Side-chain swaps in a minibinder against a DUF4440 domain-containing protein

The target is a DUF4440 domain-containing protein from Sphingobacteriales.

Target sequence: MKKLLILLFVAFSFTEARSAQFTSGDEDQLSSLIDSFSVAIVKKDKAWMLSHLSDACKMYEPTGNTLNRAGIIMTFTEGVYNISKSDAVNRTFKIDGADADASADFNVEGIGKVNGGEMDITGSYRFNLKFKKSDIGWQISEIVINQS

Starting binder sequence: NNPAGFFYQRNEEYIAILEERIRRYERRRDEDDDDEEEDKEYEEMIEFREELRRQERRRRRRQ

Predicted complex (target, then binder):
């Protein structure tokens, strides 16, 4: 009977340590990732995108268009969007082990390319992000863009 | 108040960019065949082009 009680206390201790590990480091890492994503959009940083978008990453836009990783990179770095300012605010996080969800308002200034012309895309957009933790760190696995 | 119009109109811009990049890759592969990351990006570009064409065909049939 006493050995059984000791096993239960050890199991509780492992659970607490594991929960604390995921909570204390992961939110800071995800918040930094959102900051650097906002910077990468303005700087058109393809290398950052190749490193921080998972291979299977998908982006969904308000009209229902679906973009794979190449499409996302092309959008932000090849001149389809030309974003001069981006600021991510009003962030929420839900972390569940190696999976996470986040939301943020991206306040952007920029133009978009359309039919040989340009359209002002300046505004606030709600990004809903999914992340997966890999052996090299957290990566973005899904982006859903809605207009606020 | 019209970002929806922008999102529908730009598929042609994506296709134009994709076609140019695909042509560049195909010209270069005889000179530099051992770039794993570039080959992966090429496959993703092909997949994205096909998805855009498929979406456009479905949109036309539904009208």
């Amino acid at each position: 009977m006493k050995k059984l009680l000791i096993l239960l206390f050890v199991a509780f201790s492992f659970t607490e340590a594991r929960s604390a590990q995921f909570t204390s480091g992961d939110e800071d890492q995800l918040s930094s990732l959102i900051d650097s994503f906002s910077v990468a959009i303005v700087k058109k940083d393809k290398a950052w995108m190749l490193s921080h978008l998972s291979d299977a990453c998908k982006m969904y836009e308000p009209t229902g268009n679906t973009l794979n990783r190449a499409g996302i990179i092309m959008t932000f770095t090849e001149g389809v969007y030309n974003i001069s300012k981006s600021d991510a605010v009003n962030r929420t996080f839900k972390i569940d082990g190696a999976d996470a969800d986040a939301s943020a308002d991206f306040n952007v200034e920029g133009i978009g390319k359309v039919n040989g012309g340009e359209m002002d895309i300046t505004g606030s957009y709600r990004f809903n992000l999914k992340f997966k933790k890999s052996d090299i760190g957290w990566q973005i696995s899904e982006i859903v863009i809605n207009q606020s | 108040n019209n970002p929806a119009g922008f999102f529908y109109q730009r598929n042609e811009e994506y296709i134009a960019i994709l076609e140019e990049r695909i042509r560049r890759y195909e010209r270069r592969r005889d000179e530099d065949d051992d770039d794993e990351e570039e080959d992966k990006e090429y496959e993703e570009m092909i997949e994205f082009r096909e998805e855009l064409r498929r979406q456009e065909r479905r949109r036309r049939r539904r009208q």

All structures and changes in binding described here come from prediction, not measurement.

The first mutant has arginine in place of Glu41, in the binder's second helix, and it ranks worse than the starting design, which remains the baseline. Glu41 forms a salt bridge with the target's Lys46, whereas the arginine rests against target Leu50. Reversing the charge beside a lysine probably accounts for the predicted loss.

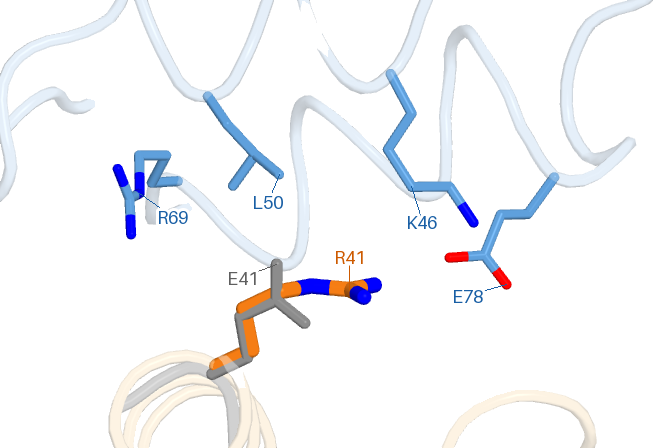
Arginine in place of binder Glu41 near target Lys46, Leu50, Arg69 and Glu78, with the old side chain gray, the new one orange and target residues blue. The close-ups each come from a single predicted structure, whose polar contacts are dashed; only those that persist from model to model count as bonds in the text.

With serine in place of Asn11, in the first helix, the modelled interaction is essentially unchanged. The asparagine only grazes target Asn65 and the serine makes no lasting contact, so there seems to be little at stake here. Asn11 stays.

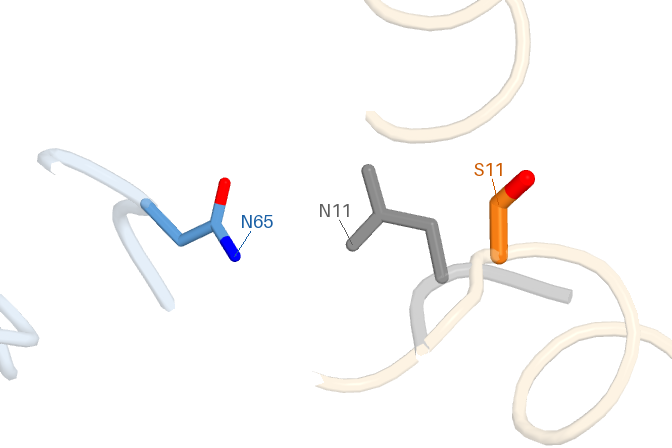
Serine in place of binder Asn11, with target Asn65.

Alanine in place of Phe6, together with histidine in place of Leu18, gives a large predicted loss. In the baseline, Phe6 lies among target Tyr81, Gly112, Val114, Met119 and Ile121, and Leu18 leans on target Met74. The mutant cannot be placed on the target with confidence. Both swaps give up hydrophobic surface on the first helix, so either could be responsible, and neither is kept.

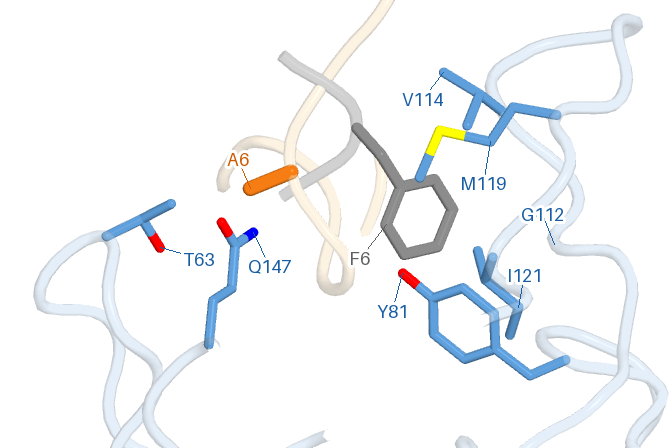
Alanine in place of binder Phe6, with target residues including Tyr81, Val114, Met119 and Ile121.

A mutant with lysine in place of Gln9 and leucine in place of Met45 ranks about level with the baseline. The lysine lets go of target Val114, which the glutamine touches, while the leucine sits more firmly against target Ala70 than the methionine does. The effects may be small or may cancel. The baseline stands.

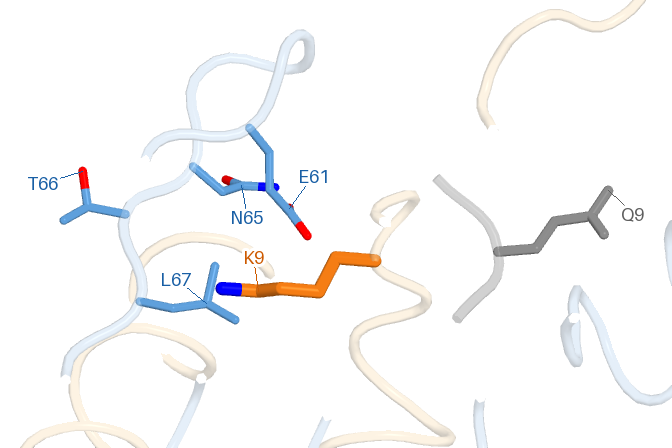
Lysine in place of binder Gln9, with the old binder laid onto the new pose and target Glu61, Asn65, Thr66 and Leu67 drawn.

The modelled interaction gets weaker with methionine in place of Phe6 and aspartate in place of Glu41, and both are dropped. Methionine only brushes target Tyr81 and Ile121, where the aromatic ring covers a broad patch. Aspartate keeps the negative charge but, perhaps because it is shorter, loses the salt bridge to target Lys46. Either change could explain the result.

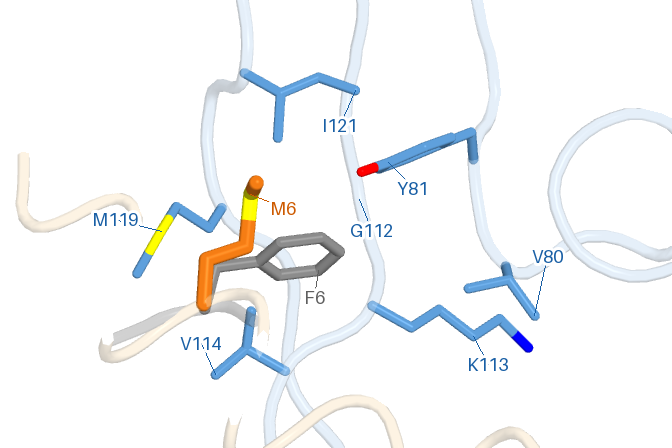
Methionine in place of binder Phe6, with target residues including Tyr81, Val114, Met119 and Ile121.

Leucine in place of Glu44, in the second helix, brings a predicted loss and is set aside. It keeps the backbone hydrogen bond to target Asn68 and still lies against target Arg69, but the salt bridge to that arginine is gone. A likely reading is that a hydrophobic side chain offers these polar neighbours nothing in exchange.

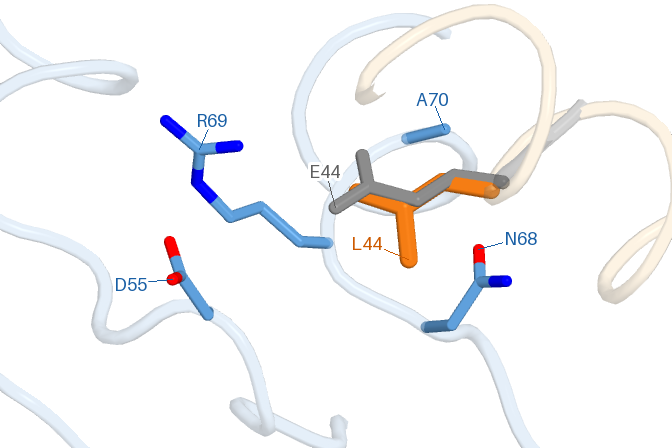
Leucine in place of binder Glu44, with target Asp55, Asn68, Arg69 and Ala70.

Glutamate in place of Gln9 leaves the ranking about where it is. Contact with target Val114 persists and a backbone hydrogen bond to target Asn115 appears, while binder Glu13 loses its bond to the backbone of target Gly116. The exchange looks even, and Gln9 is retained.

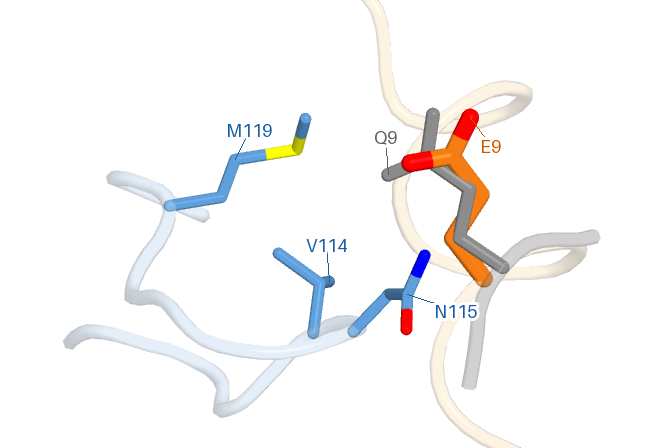
Glutamate in place of binder Gln9, with target Val114, Asn115 and Met119.

With histidine in place of Phe48, in the second helix, the binder ranks worse. Both rings touch target Leu67, Asn68 and Gly71, so the local contacts alone do not explain it, although a few first-helix contacts also lapse. The smaller, more polar ring may be less suited to burial beside a leucine. Phe48 stays.

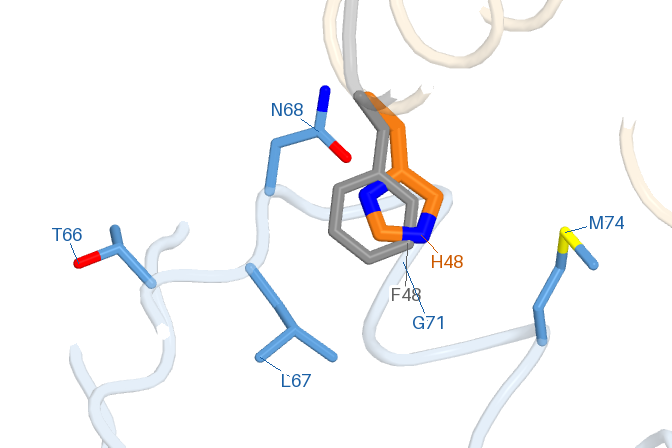
Histidine in place of binder Phe48, with target Thr66, Leu67, Asn68, Gly71 and Met74.

Aspartate in place of Glu37 makes no appreciable difference to predicted binding. The glutamate's salt bridge to target Arg69 disappears and nothing replaces it. That bridge seems dispensable, possibly because binder Glu44 pairs with the same arginine. The baseline is unchanged.

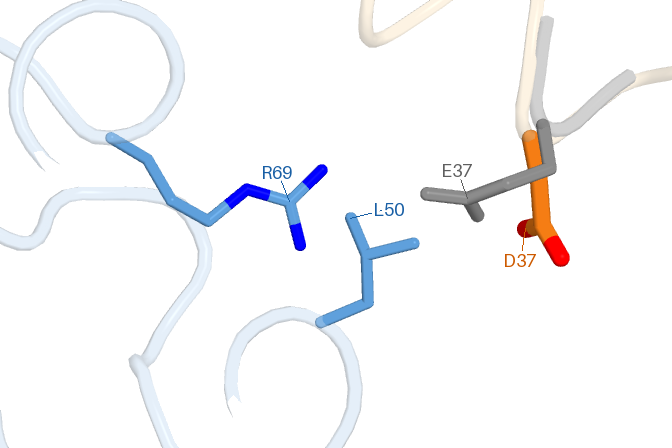
Aspartate in place of binder Glu37, with target Leu50 and Arg69.

Lysine in place of Arg21 and arginine in place of Gln55 together give a predicted gain, and this mutant becomes the baseline. Lys21 preserves the salt bridge to target Glu78, though it comes near the like charge of target Lys46. On the second helix, Gln55 only skims target Asn65 and Thr66, whereas the longer arginine lies along Asn65 and hydrogen-bonds to it and to the backbone of target Gly64. These new bonds are a plausible source of the gain, but the swaps are not tested separately.

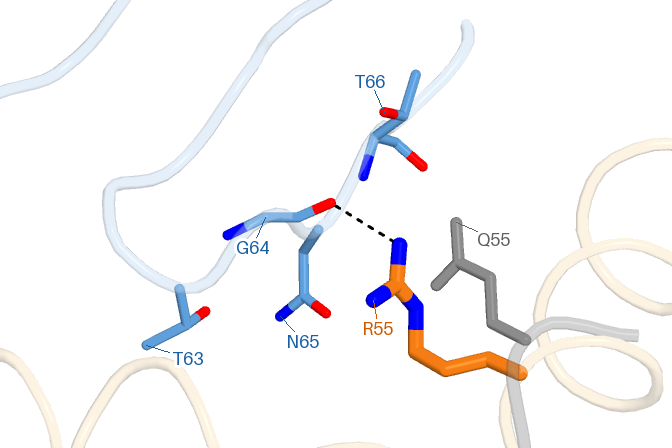
Arginine in place of binder Gln55, with target Thr63, Gly64, Asn65 and Thr66.

Arginine in place of Glu13 makes the modelled interaction stronger and is carried forward. The glutamate rests against target Lys113; the arginine reaches target Val80 and donates a hydrogen bond to the backbone of Lys113. Binder Phe7 also gains contact with target Met119, and binder Tyr14 with target Met74. A positive charge near a lysine might look unfavourable, but reach and a better-seated first helix may matter more here.

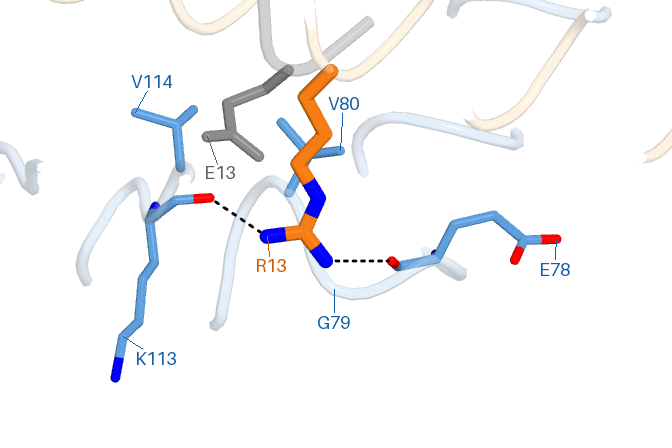
Arginine in place of binder Glu13, with target Glu78, Gly79, Val80, Lys113 and Val114.

A mutant carrying tyrosine in place of Phe7 and phenylalanine in place of Leu18 ranks far worse and is discarded. The tyrosine meets target Thr63 and Met119 as before, and Phe18 adds target Ala70 to the existing Met74 contact. Elsewhere, binder Phe48 loses touch with Met74, and binder Arg13 loses its bond to the target backbone. The extra bulk may disturb the fit, but these contacts do not readily explain so large a drop or show which swap causes it.

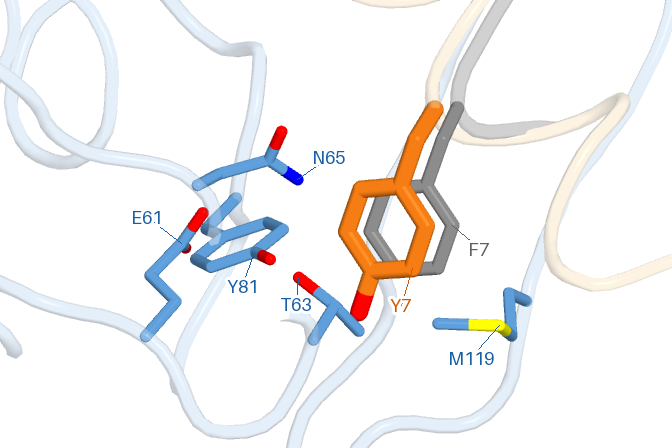
Tyrosine in place of binder Phe7, with target Glu61, Thr63, Asn65, Tyr81 and Met119.

Lysine in place of Leu18 produces a large predicted loss on its own. The leucine sits against target Met74, and with lysine there the model finds no reliable binding arrangement. Burying a charge against methionine is probably costly. Taken with the histidine and phenylalanine mutants, this suggests a site suited to a medium-sized aliphatic side chain, and Leu18 remains.

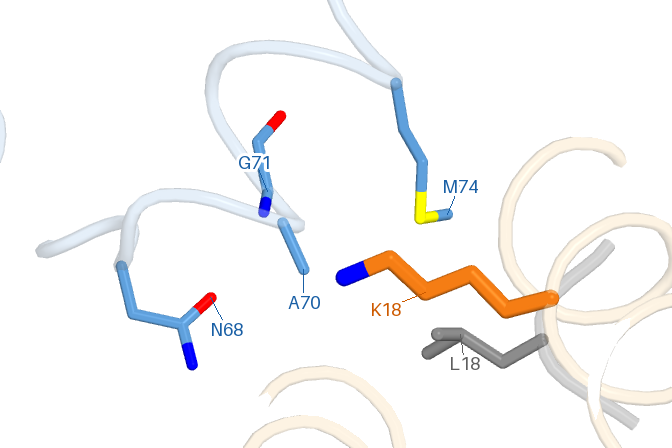
Lysine in place of binder Leu18, laid onto the earlier design's pose, with target Asn68, Ala70, Gly71 and Met74.

With tryptophan in place of Glu44 and glutamate in place of Arg55, the modelled interaction gets much weaker. In the baseline, Glu44 engages target Asn68 and Arg69, while Arg55 lies on target Asn65 and now bonds to the backbone of target Thr66. The mutant's position on the target is uncertain. Tryptophan may be too bulky for its polar site, and glutamate cannot donate hydrogen bonds as arginine does, but the two effects cannot be separated. Neither swap is kept.

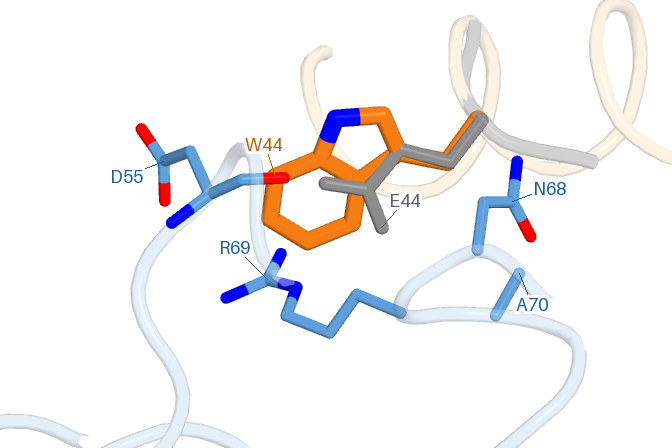
Tryptophan in place of binder Glu44, laid onto the earlier design's pose, with target Asp55, Asn68, Arg69 and Ala70.

Arginine in place of Pro3, combined with serine in place of Glu44, ranks better, and both swaps enter the baseline. Pro3 has no stable contact at this stage, whereas the arginine lies against target Met119. Serine gives up the Arg69 salt bridge but removes a negative charge near target Asp55. It keeps the backbone bond to target Asn68 and adds hydrogen bonds to that residue and to the backbone of target Ala70. Leucine loses the same bridge without such compensation, so polar bonding may be what this position needs, though Arg3 could account for some or all of the predicted gain.

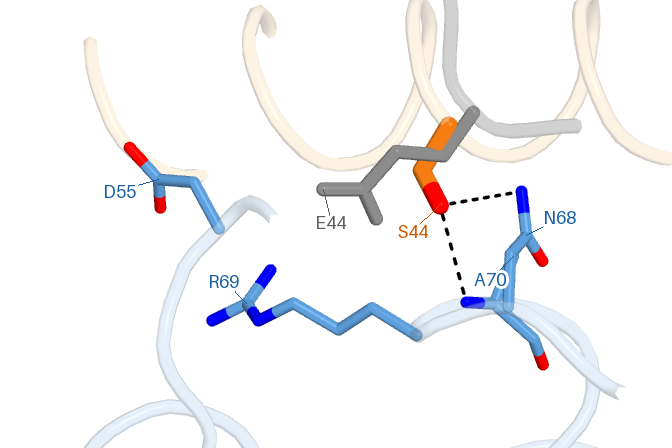
Serine in place of binder Glu44, with target Asp55, Asn68, Arg69 and Ala70.

A large predicted loss follows from leucine in place of Gln9 together with phenylalanine in place of Tyr14. Leu9 settles against target Tyr81 and Val114, where the glutamine now makes only glancing contact. Phe14 lacks the hydroxyl that bonds to target Thr75, and it slips off target Leu67 and Val80. The whole binder shifts, pulling its Phe6 away from target Gly112 and Val114. Either swap could drive that movement, and the baseline holds.

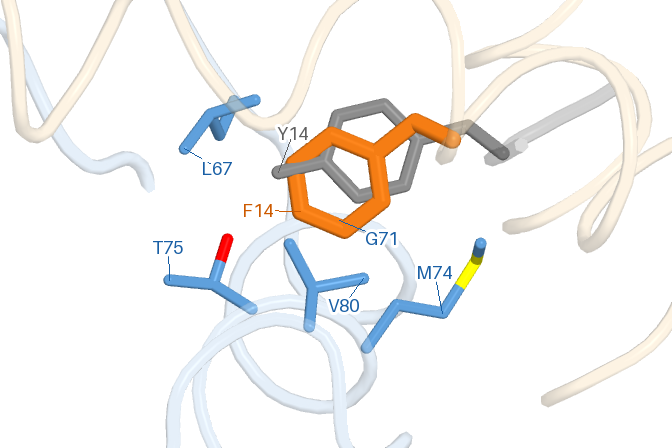
Phenylalanine in place of binder Tyr14, with target Leu67, Gly71, Met74, Thr75 and Val80.

Phenylalanine in place of Tyr14, this time with glutamate in place of Lys21, ranks far worse and is not adopted. The ring still touches target Met74 and Val80, but the Thr75 hydrogen bond and the Leu67 contact are again missing. Glu21 cannot form lysine's salt bridge to target Glu78 and finds no other partner. Since both Phe14 mutants fare badly, the hydroxyl probably matters, although each carries another swap.

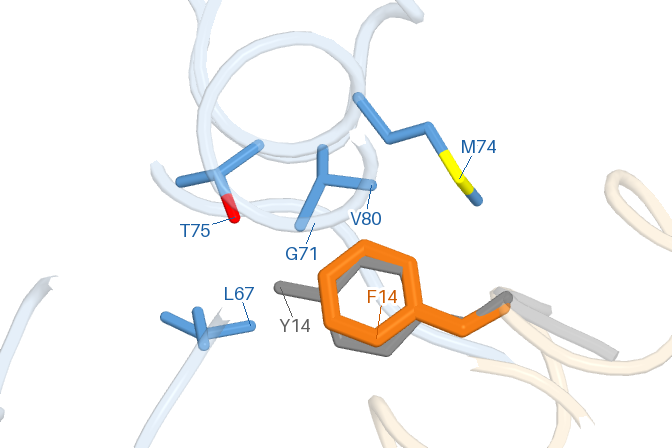
Phenylalanine in place of binder Tyr14, from the mutant that also carries Glu21, with target Leu67, Gly71, Met74, Thr75 and Val80.

Valine in place of Arg10 makes the modelled interaction much weaker, so the arginine stays. Arg10 forms a salt bridge with target Glu61, hydrogen-bonds to target Tyr81 and lies across target Val80 and Val114. Valine keeps only the Val114 contact, and binder Arg3 and Phe6 lose contacts too. The site appears to need both the length and the charged tip of arginine.

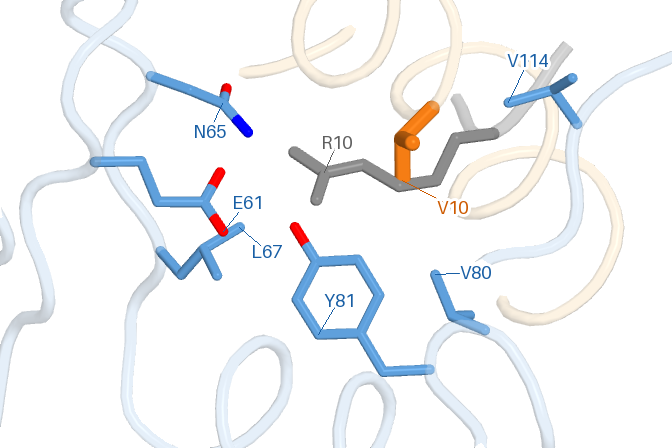
Valine in place of binder Arg10, with target Glu61, Asn65, Leu67, Val80, Tyr81 and Val114.

The best design overall carries Arg3, Arg13, Lys21, Ser44 and Arg55. It ranks far better than the starting binder, and its interface is predicted with confidence.

Final binder sequence: NNRAGFFYQRNERYIAILEEKIRRYERRRDEDDDDEEEDKEYESMIEFREELRRRERRRRRRQ

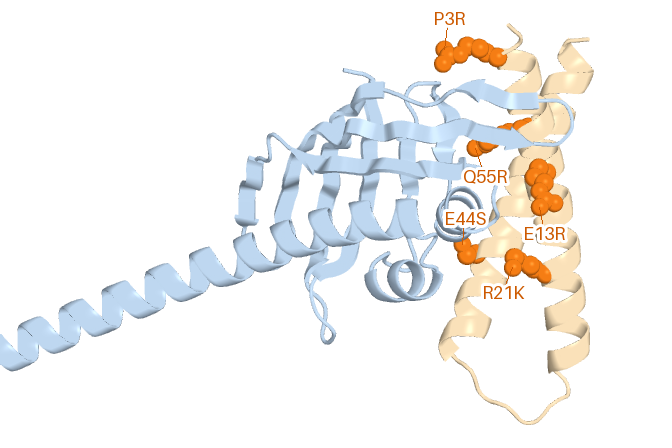
The whole final complex, with the target pale blue, the binder pale orange and the side chains that differ from the start as orange spheres.

Against this target, the predictions favor a first helix with Arg10 reaching target Glu61 and Tyr81, and aliphatic Leu18 against target Met74. With less direct evidence, they favor aromatic Phe6 on the target's Tyr81, Val114 and Met119 patch, Tyr14 bonded to target Thr75, and a positive residue at position 21 facing target Glu78. Arginine is preferred to glutamate at position 13.

On the second helix, they favor hydrophobic Phe48 against target Leu67 and Gly71, and glutamate at position 41 near target Lys46 and Arg69. A small hydrogen-bonding residue at position 44 and arginines at positions 3 and 55 belong to mutants with predicted gains, though each arrives with a partner swap. Binder positions 11 and 37 tolerate the swaps tried, and position 9 accepts charged side chains. The changes to avoid are a short hydrophobe at position 10, a charge at 18, a positive charge at 41, a hydrophobe at 44 and a polar ring at 48, and probably also removing the ring at 6 or the hydroxyl at 14.